Binding the DjlA N-terminal domain: a minibinder, edit by edit

The surface that the binder covers is mostly helical and largely hydrophobic, with acidic residues set among the nonpolar ones. It belongs to the co-chaperone DjlA N-terminal domain-containing protein from Alteromonadaceae. No experiment stands behind the structures or outcomes here; all are computed, and whether any design really binds is unknown.

Target sequence: MLKALKEFLQATLETSSEGELPNVELAATTLLVQLSQSDNQQSNAENAVILRKIKRLFELDDKEAENLFLQAQTQANQAISVFDFTRHVKELDYQLRYQFTEALWKVAYADGVIDPQEEALIRQVSDLIYLSHSDFLKAKMSAQPSA

Starting binder sequence: SDIAERILYNAALTFILQPLIIYIALLSMLGTKAAKKIIKKARKLKKKVKKAKKAKNPEERIKNLKKIKKQFRKIKKDIRKLIN

Predicted complex (target, then binder):
């Protein structure tokens, strides 16, 4: 158990590659590229907007911004996965998968009111690790602060 | 154009928020005193990320993201030290 938890932390900490760019910037840019592609109108004008915004928001020089954009286009045709660690969690005993889901809910409830993005994260993780819908809800209920 | 920046900013914050939630959950399952110390920092950053979503102009977004990324990297470094 302790060794498995350390391995999950290590997997979550590492990007799947030793890229020079931070994982967060690449993930956000890939999402924007994917949205641009989904309307079937990725034009030179849209690319120029994306380049300007990643350069400004992430404080990149021209080469860094162009490299980030190129990587994002490549990844737009592949699943980027903040959820890559779930491949390891789904191999665990069912009870441990339930305990992990309960811990996620407890983290989300720590601030009082759950943010919709936090609930969406926990739902996606729960689905990827094959937790039953009833246990997903049970973990949510058990993690709520007492009235 | 402003829409694209808001999408980028909110996506960047989300890609920090999601790992923070996962880190806190895993660290809490470890249960060590060192893990609890990191959890305290991570919970504070989680609150900052959620507040940062309400930024109203580009200058504020750039400032918020810079500070949040620095703190996020420090939390990741602390976790790496813990699990070595």
């Amino acid at each position: 158990m302790l060794k498995a938890l350390k391995e999950f932390l290590q997997a979550t900490l590492e990007t799947s590659s030793e890229g020079e760019l931070p994982n967060v910037e690449l993930a956000a840019t890939t999402l924007l590229v994917q949205l641009s592609q989904s309307d079937n109108q990725q034009s030179n004008a849209e690319n120029a907007v994306i380049l300007r915004k990643i350069k400004r928001l992430f404080e990149l020089d021209d080469k860094e911004a162009e490299n980030l954009f190129l990587q994002a286009q490549t990844q737009a045709n592949q699943a980027i996965s903040v959820f890559d660690f779930t491949r390891h969690v789904k191999e665990l005993d069912y009870q441990l998968r339930y305990q992990f889901t309960e811990a996620l809910w407890k983290v989300a409830y720590a601030d009082g009111v759950i943010d919709p993005q936090e609930e969406a994260l926990i739902r996606q993780v729960s689905d990827l690790i094959y937790l039953s819908h009833s246990d997903f809800l049970k973990a949510k209920m058990s993690a709520q602060p007492s009235a | 154009s402003d829409i694209a920046e808001r999408i980028l900013y909110n996506a960047a914050l989300t890609f920090i928020l999601q790992p923070l939630i996962i880190y806190i959950a895993l660290l809490s399952m470890l249960g060590t005193k060192a893990a609890k110390k990191i959890i305290k920092k991570a919970r504070k950053l989680k609150k900052k990320v959620k507040k940062a979503k309400k930024a109203k102009n580009p200058e504020e977004r750039i400032k918020n993201l810079k500070k949040i990324k620095k703190q996020f990297r420090k939390i990741k470094k602390d976790i790496r030290k813990l699990i070595n």

The binder has three helices. Helix 1 supplies most of the nonpolar contacts, helix 2 brings lysines to the target's Asp111, Asp115 and Glu118, and helix 3 packs beside helix 1. Each mutant is compared with the reference, the best design so far, which at first is the starting design.

The first mutant combines Y9L, Y23F and K50M. On helix 1, Tyr9 packs on the target's Leu57 and Tyr23 on its Thr12 and Leu13. On helix 2, Lys50 forms salt bridges with the target's Asp111 and Glu118. Does the mutant improve on the reference? Prediction: it ranks worse, and the reference stays. The model does not place it reliably, so its new contacts cannot be read. Methionine has no charge to pair with the acids, a plausible cost, but three edits share the result.

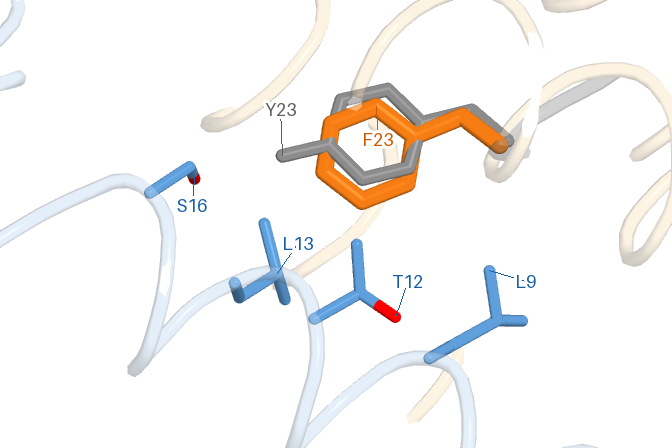
Close-up of Y23F, with the old side chain in gray, the new one in orange and the target's Leu9, Thr12, Leu13 and Ser16 in blue. In every panel, a dashed line is a polar contact in that particular model; the text follows the consensus of the predictions, so the two can differ.

Next comes K76N alone. Lys76, on helix 3, packs on the target's Leu13. What does a shorter, uncharged side chain do here? Prediction: binding is about as strong as before, so the reference stays. Asn76 still packs on Leu13, which may be why little changes.

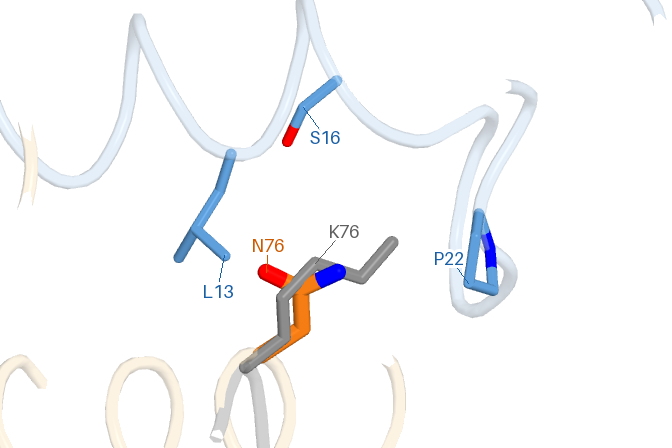
Close-up of K76N, with the target's Leu13, Ser16 and Pro22.

A4L and A25F are made together on helix 1. Ala4 only grazes the target's Leu32, Val49 and Lys53, while Ala25 packs on its Phe100, Ala103 and Leu104. Is there room for larger side chains? Prediction: the effect is strongly negative, and the reference stays. No dependable pose emerges. Phenylalanine is much bulkier than alanine and probably crowds position 25, though A4L may contribute.

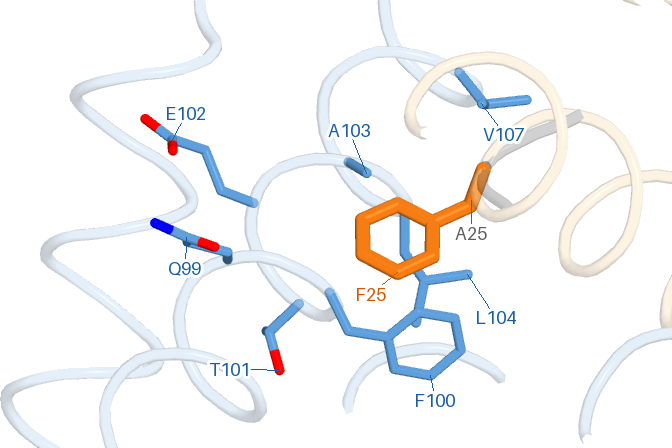
Close-up of A25F, laid onto the earlier design's pose, with the target's Gln99, Phe100, Thr101, Glu102, Ala103, Leu104 and Val107.

L65V trims a helix 3 side chain that packs on the target's Leu57 and Phe58. Does the smaller residue matter? Prediction: the mutant ranks level with the reference, which is kept. Val65 holds both contacts, and the binder's Leu8 also reaches Leu57. Both residues are nonpolar and similar in size, which likely explains the small effect.

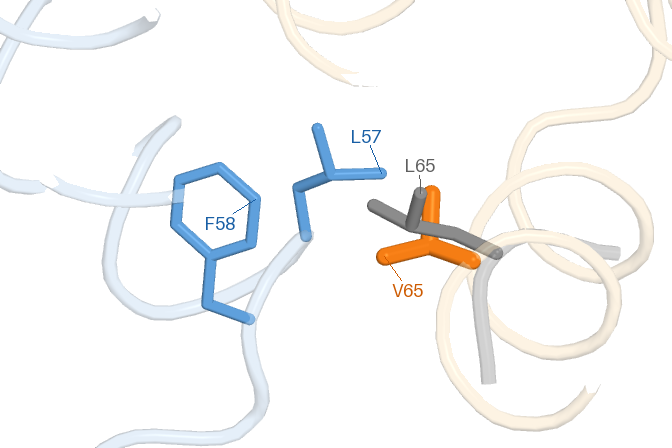
Close-up of L65V, with the target's Leu57 and Phe58.

P19Q changes a helix 1 residue that has no steady contact with the target. Can such an edit matter? Prediction: yes, the modelled interaction gets stronger, and this mutant becomes the reference. Gln19 itself only brushes the target's Thr12. Nearby, Phe15 gains Asn23 and Val24 but loses Ala28. These contacts do not clearly explain the gain; removing a proline, which suits helices poorly, may help.

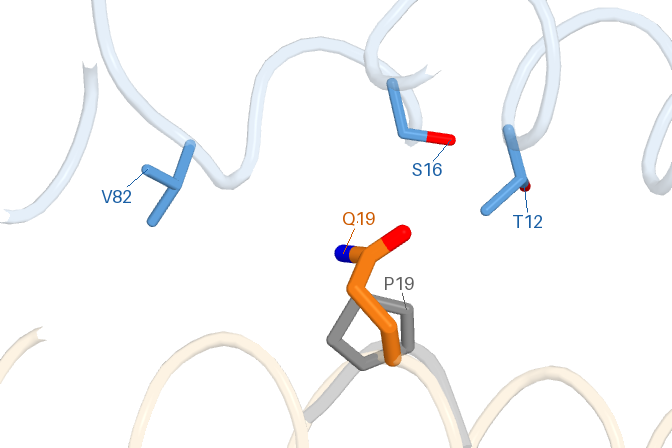
Close-up of P19Q, with the target's Thr12, Ser16 and Val82.

L8S and E59L are paired. Leu8, on helix 1, packs on the target's Ala28, Leu32, Lys53, Ile54, Leu57 and Phe58; the binder's Glu59, on helix 3, has no steady contact. How does the pair fare? Prediction: it ranks far worse, and the reference stays. The new pose is too uncertain to read. Serine is small and polar, so it probably cannot replace leucine on this nonpolar patch, but E59L is not tested separately.

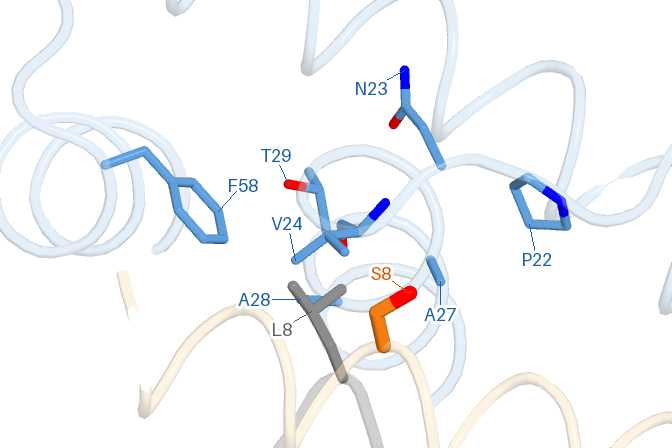
Close-up of L8S, with the target's Pro22, Asn23, Val24, Ala27, Ala28, Thr29 and Phe58.

I62V and K76N both fall on helix 3. Ile62 packs on the target's Arg56, Leu57 and Glu59, and Lys76 on its Leu13. What happens when both change? Prediction: binding is stronger, and the mutant becomes the reference. Val62 keeps Leu57 and Glu59 but loses Arg56, while Asn76 keeps Leu13 and adds Leu21 and Pro22. The wider contact at Asn76 may help, yet K76N alone is neutral in an earlier reference, and I62V is never isolated.

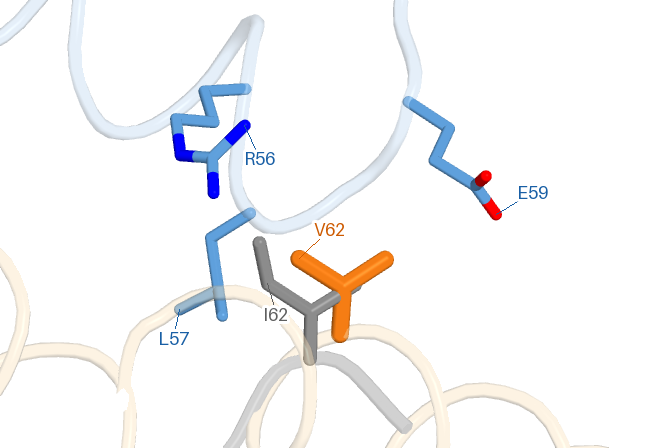
Close-up of I62V, with the target's Arg56, Leu57 and Glu59.

A11P and K46P put proline into two helices. Ala11, on helix 1, packs on the target's Ala28 and Leu31; Lys46, on helix 2, packs on Val107 and forms salt bridges with Asp111 and Glu118. Do the helices tolerate this? Prediction: the effect is strongly negative, and the reference is unchanged. No trustworthy contacts remain to compare. Proline tends to disrupt helices, a likely cause, and K46P also removes a useful charge.

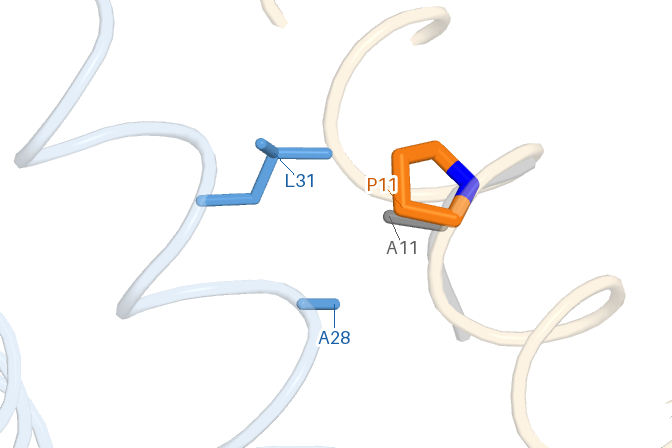
Close-up of A11P, with the target's Ala28 and Leu31.

Q18L, L26W and F72V arrive together. On helix 1, Gln18 packs on the target's Leu121 and Leu26 on its Phe8, Leu9 and Phe100. On helix 3, Phe72 packs on Pro22 and Val24. Does this exchange of nonpolar bulk pay off? Prediction: the mutant ranks worse, and the reference stays. Leu18 adds Phe83 and Trp26 adds Leu5 and Leu92, but Val72 has no steady contact. That smaller side chain may be costly, though the edits are not separated.

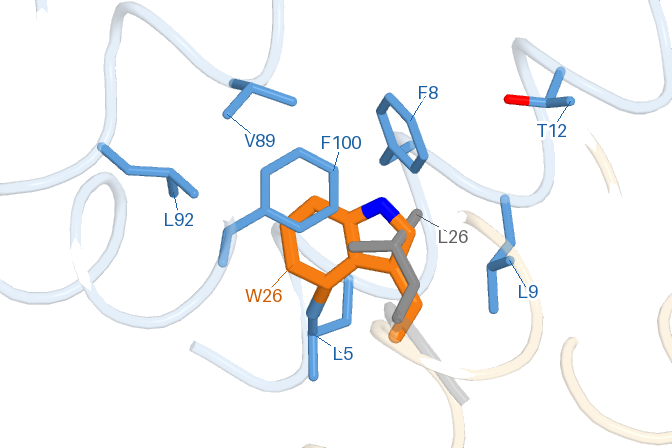
Close-up of L26W, with the target's Leu5, Phe8, Leu9, Thr12, Val89, Leu92 and Phe100.

Q18I and M29F both alter helix 1. Gln18 packs on the target's Leu121, and Met29 on its Leu5, Gln99, Phe100 and Ala103. Is the interface better with them? Prediction: no, the modelled interaction gets weaker, and the reference stays. Ile18 adds Phe83, but Phe29 keeps only Leu5 and Ala103, and Ala25 loses Phe100. The aromatic ring may fit less well than methionine, but Q18I could also contribute.

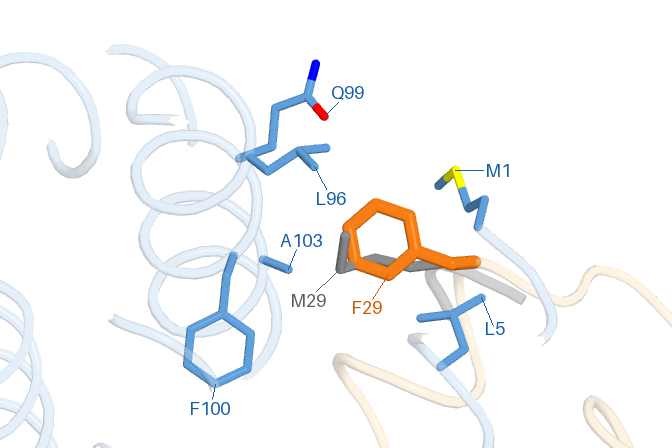
Close-up of M29F, with the target's Met1, Leu5, Leu96, Gln99, Phe100 and Ala103.

A4S, I22V and L30K also lie on helix 1. Ala4 grazes the target's Leu32, Val49 and Lys53; Ile22 packs on Thr12 and Phe85, and Leu30 on Leu5. Where does this mutant rank? Prediction: worse than the reference, which stays. Ser4 and Val22 keep their contacts, while Lys30 only skims Leu2 and Leu5. A charged side chain beside leucines is a plausible problem, though not an isolated one.

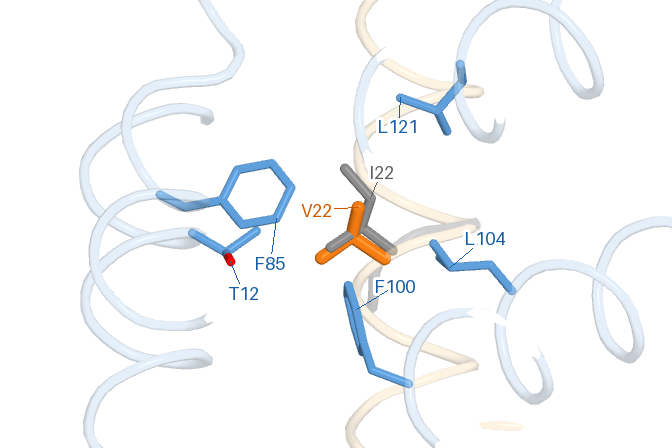
Close-up of I22V, with the target's Thr12, Phe85, Phe100, Leu104 and Leu121.

F72L tests one helix 3 position alone. Phe72 packs on the target's Pro22 and Val24. Will another nonpolar side chain do? Prediction: binding is weaker, so the reference stays. Leu72 loses Pro22 and only lightly meets Val24; Phe15 and Asn76 lose Pro22 too. The likely reason is that leucine is smaller and lacks the aromatic ring.

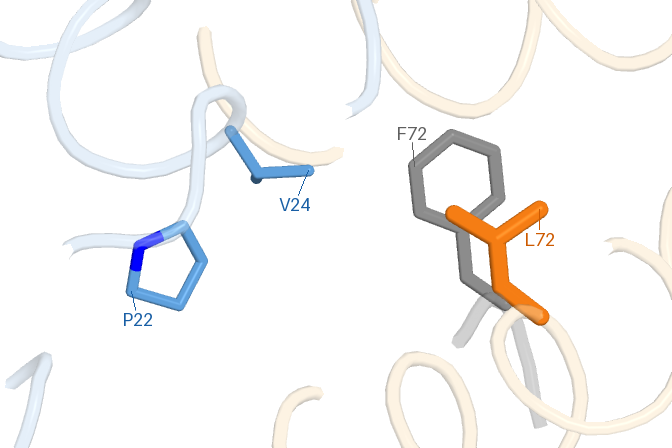
Close-up of F72L, with the target's Pro22 and Val24.

L8Y, I21M and L30V change three helix 1 residues. Leu8 packs on the target's Ala28, Leu32, Lys53 and Ile54; Ile21 on Val107, Glu118 and Leu121; Leu30 on Leu5. Does the mutant gain or lose? Prediction: its effect is negative, and the reference stays. Met21 adds Ala108 and Ile122, and Val30 keeps Leu5, but Tyr8 retains only Leu32. Tyrosine's size and polar hydroxyl may suit this patch poorly, though the edits act together.

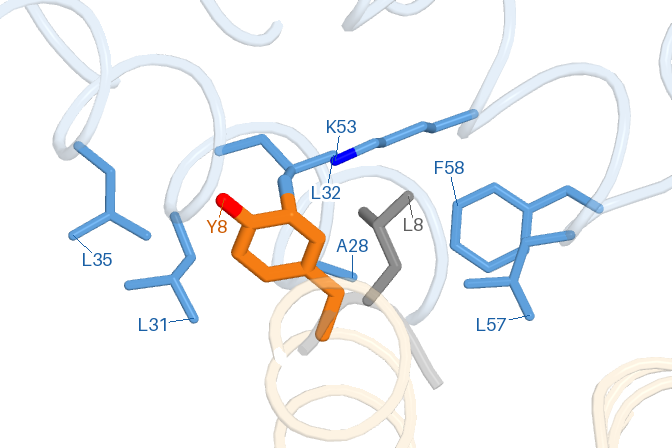
Close-up of L8Y, with the target's Ala28, Leu31, Leu32, Leu35, Lys53, Leu57 and Phe58.

A25L returns to the helix 1 alanine that packs on the target's Phe100, Ala103 and Leu104. Does leucine, tested alone, fit? Prediction: the mutant ranks far worse, and the reference stays. Leu25 keeps those contacts and adds Val107, but Ile21 loses Val107, Leu26 loses Phe100 and Met29 loses Gln99. The extra bulk probably displaces its neighbours.

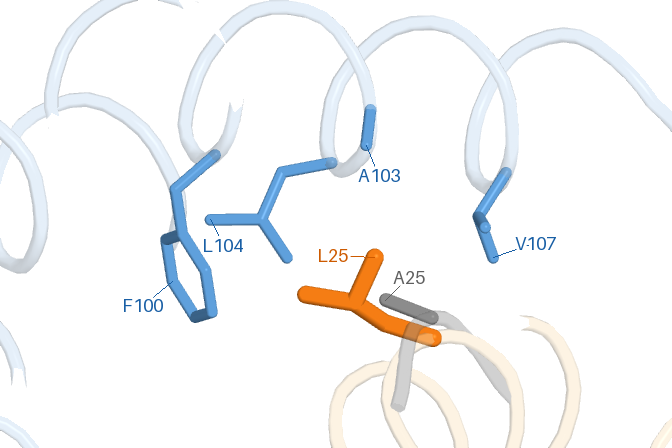
Close-up of A25L, with the target's Phe100, Ala103, Leu104 and Val107.

D2H, L8G and K47E form the next mutant. Asp2, on helix 1, lightly touches the target's Lys53, and Lys47, on helix 2, its Asp111. Leu8 packs on Ala28, Leu32, Lys53 and Ile54. What is the combined effect? Prediction: binding is much weaker, and the reference stays. The pose is too unsure to show replacement contacts. Glycine lacks the side chain that covers this nonpolar patch, a likely loss, but the other edits reverse or remove charges and may matter too.

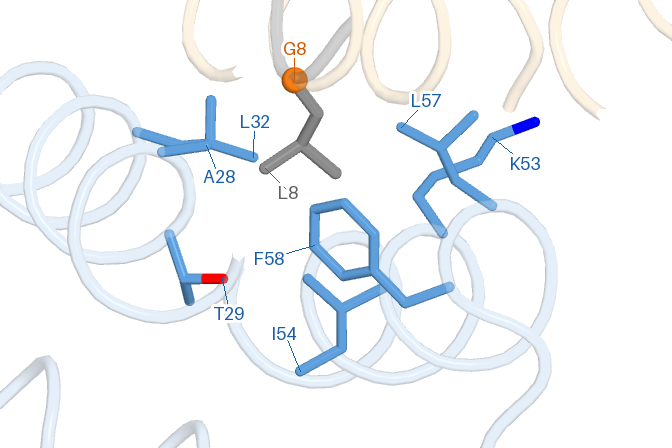
Close-up of L8G, laid onto the earlier design's pose, with the target's Ala28, Thr29, Leu32, Lys53, Ile54, Leu57 and Phe58.

Q18T, Y23F and K69L are combined. On helix 1, Gln18 packs on the target's Leu121 and Tyr23 on its Thr12 and Leu13; on helix 3, Lys69 forms a salt bridge with Glu25. Is giving up that charge worthwhile? Prediction: the mutant ranks better and becomes the reference. Thr18 adds Phe83, Phe23 keeps both contacts, and Leu69 packs on Val24. Arg73 gains a salt bridge with Glu14, which may offset the lost one. No single edit can take the credit.

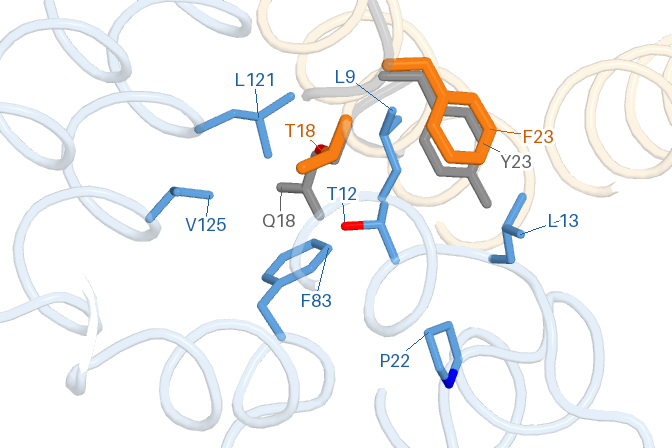
Close-up of Y23F and Q18T, with the target's Leu9, Thr12, Leu13, Pro22, Phe83, Leu121 and Val125.

K50I tests helix 2 alone. Lys50 forms salt bridges with the target's Asp111 and Glu118. Can a nonpolar side chain take over? Prediction: the modelled interaction gets weaker, and the reference stays. Ile50 barely meets Asp115 and Glu118. Without a positive charge it cannot pair with these acids, the likely reason for the loss.

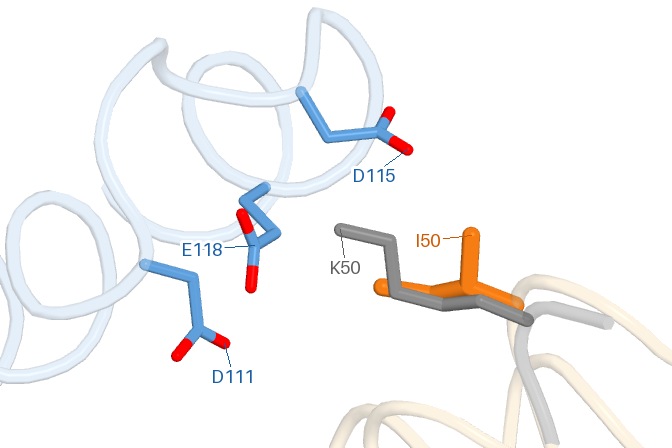
Close-up of K50I, with the target's Asp111, Asp115 and Glu118.

The overall best is therefore the mutant with Q18T, Y23F and K69L, which also carries P19Q, I62V and K76N. It is predicted to rank far better than the starting design.

Final binder sequence: SDIAERILYNAALTFILTQLIIFIALLSMLGTKAAKKIIKKARKLKKKVKKAKKAKNPEERVKNLKKILKQFRKINKDIRKLIN

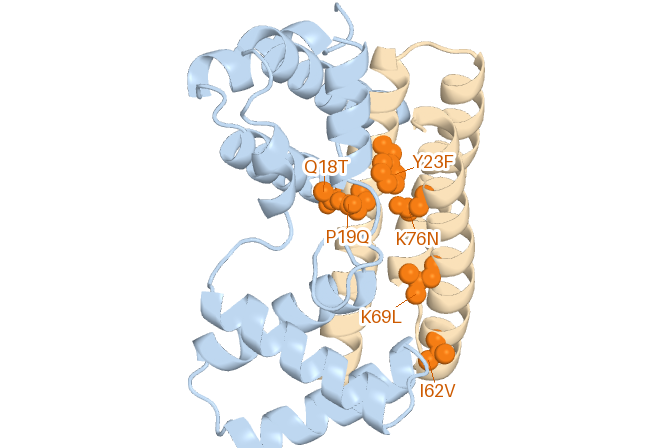
The whole final complex, with the target in pale blue, the binder in pale orange and the side chains that differ from the start as orange spheres.

What does this target want from a binder? The predictions favor a nonpolar helix 1 with the right size at each position. Position 25 needs a small residue: alanine suits Phe100, Ala103 and Leu104 of the target, and leucine alone is strongly unfavorable. Leucine at position 8 looks important on the patch around Leu32 and Ile54, since mutants with serine, tyrosine or glycine there all rank worse, though always alongside other edits. On helix 3, position 72 favors phenylalanine against Pro22 and Val24, while position 65 accepts leucine or valine. On helix 2, Lys50 should stay positive to face Asp111 and Glu118. Glutamine is preferred to proline at position 19, and the combined result at positions 11 and 46 also advises against proline within helices. Threonine at 18, phenylalanine at 23, valine at 62, leucine at 69 and asparagine at 76 all belong to favorable combinations, but their separate contributions remain unsettled.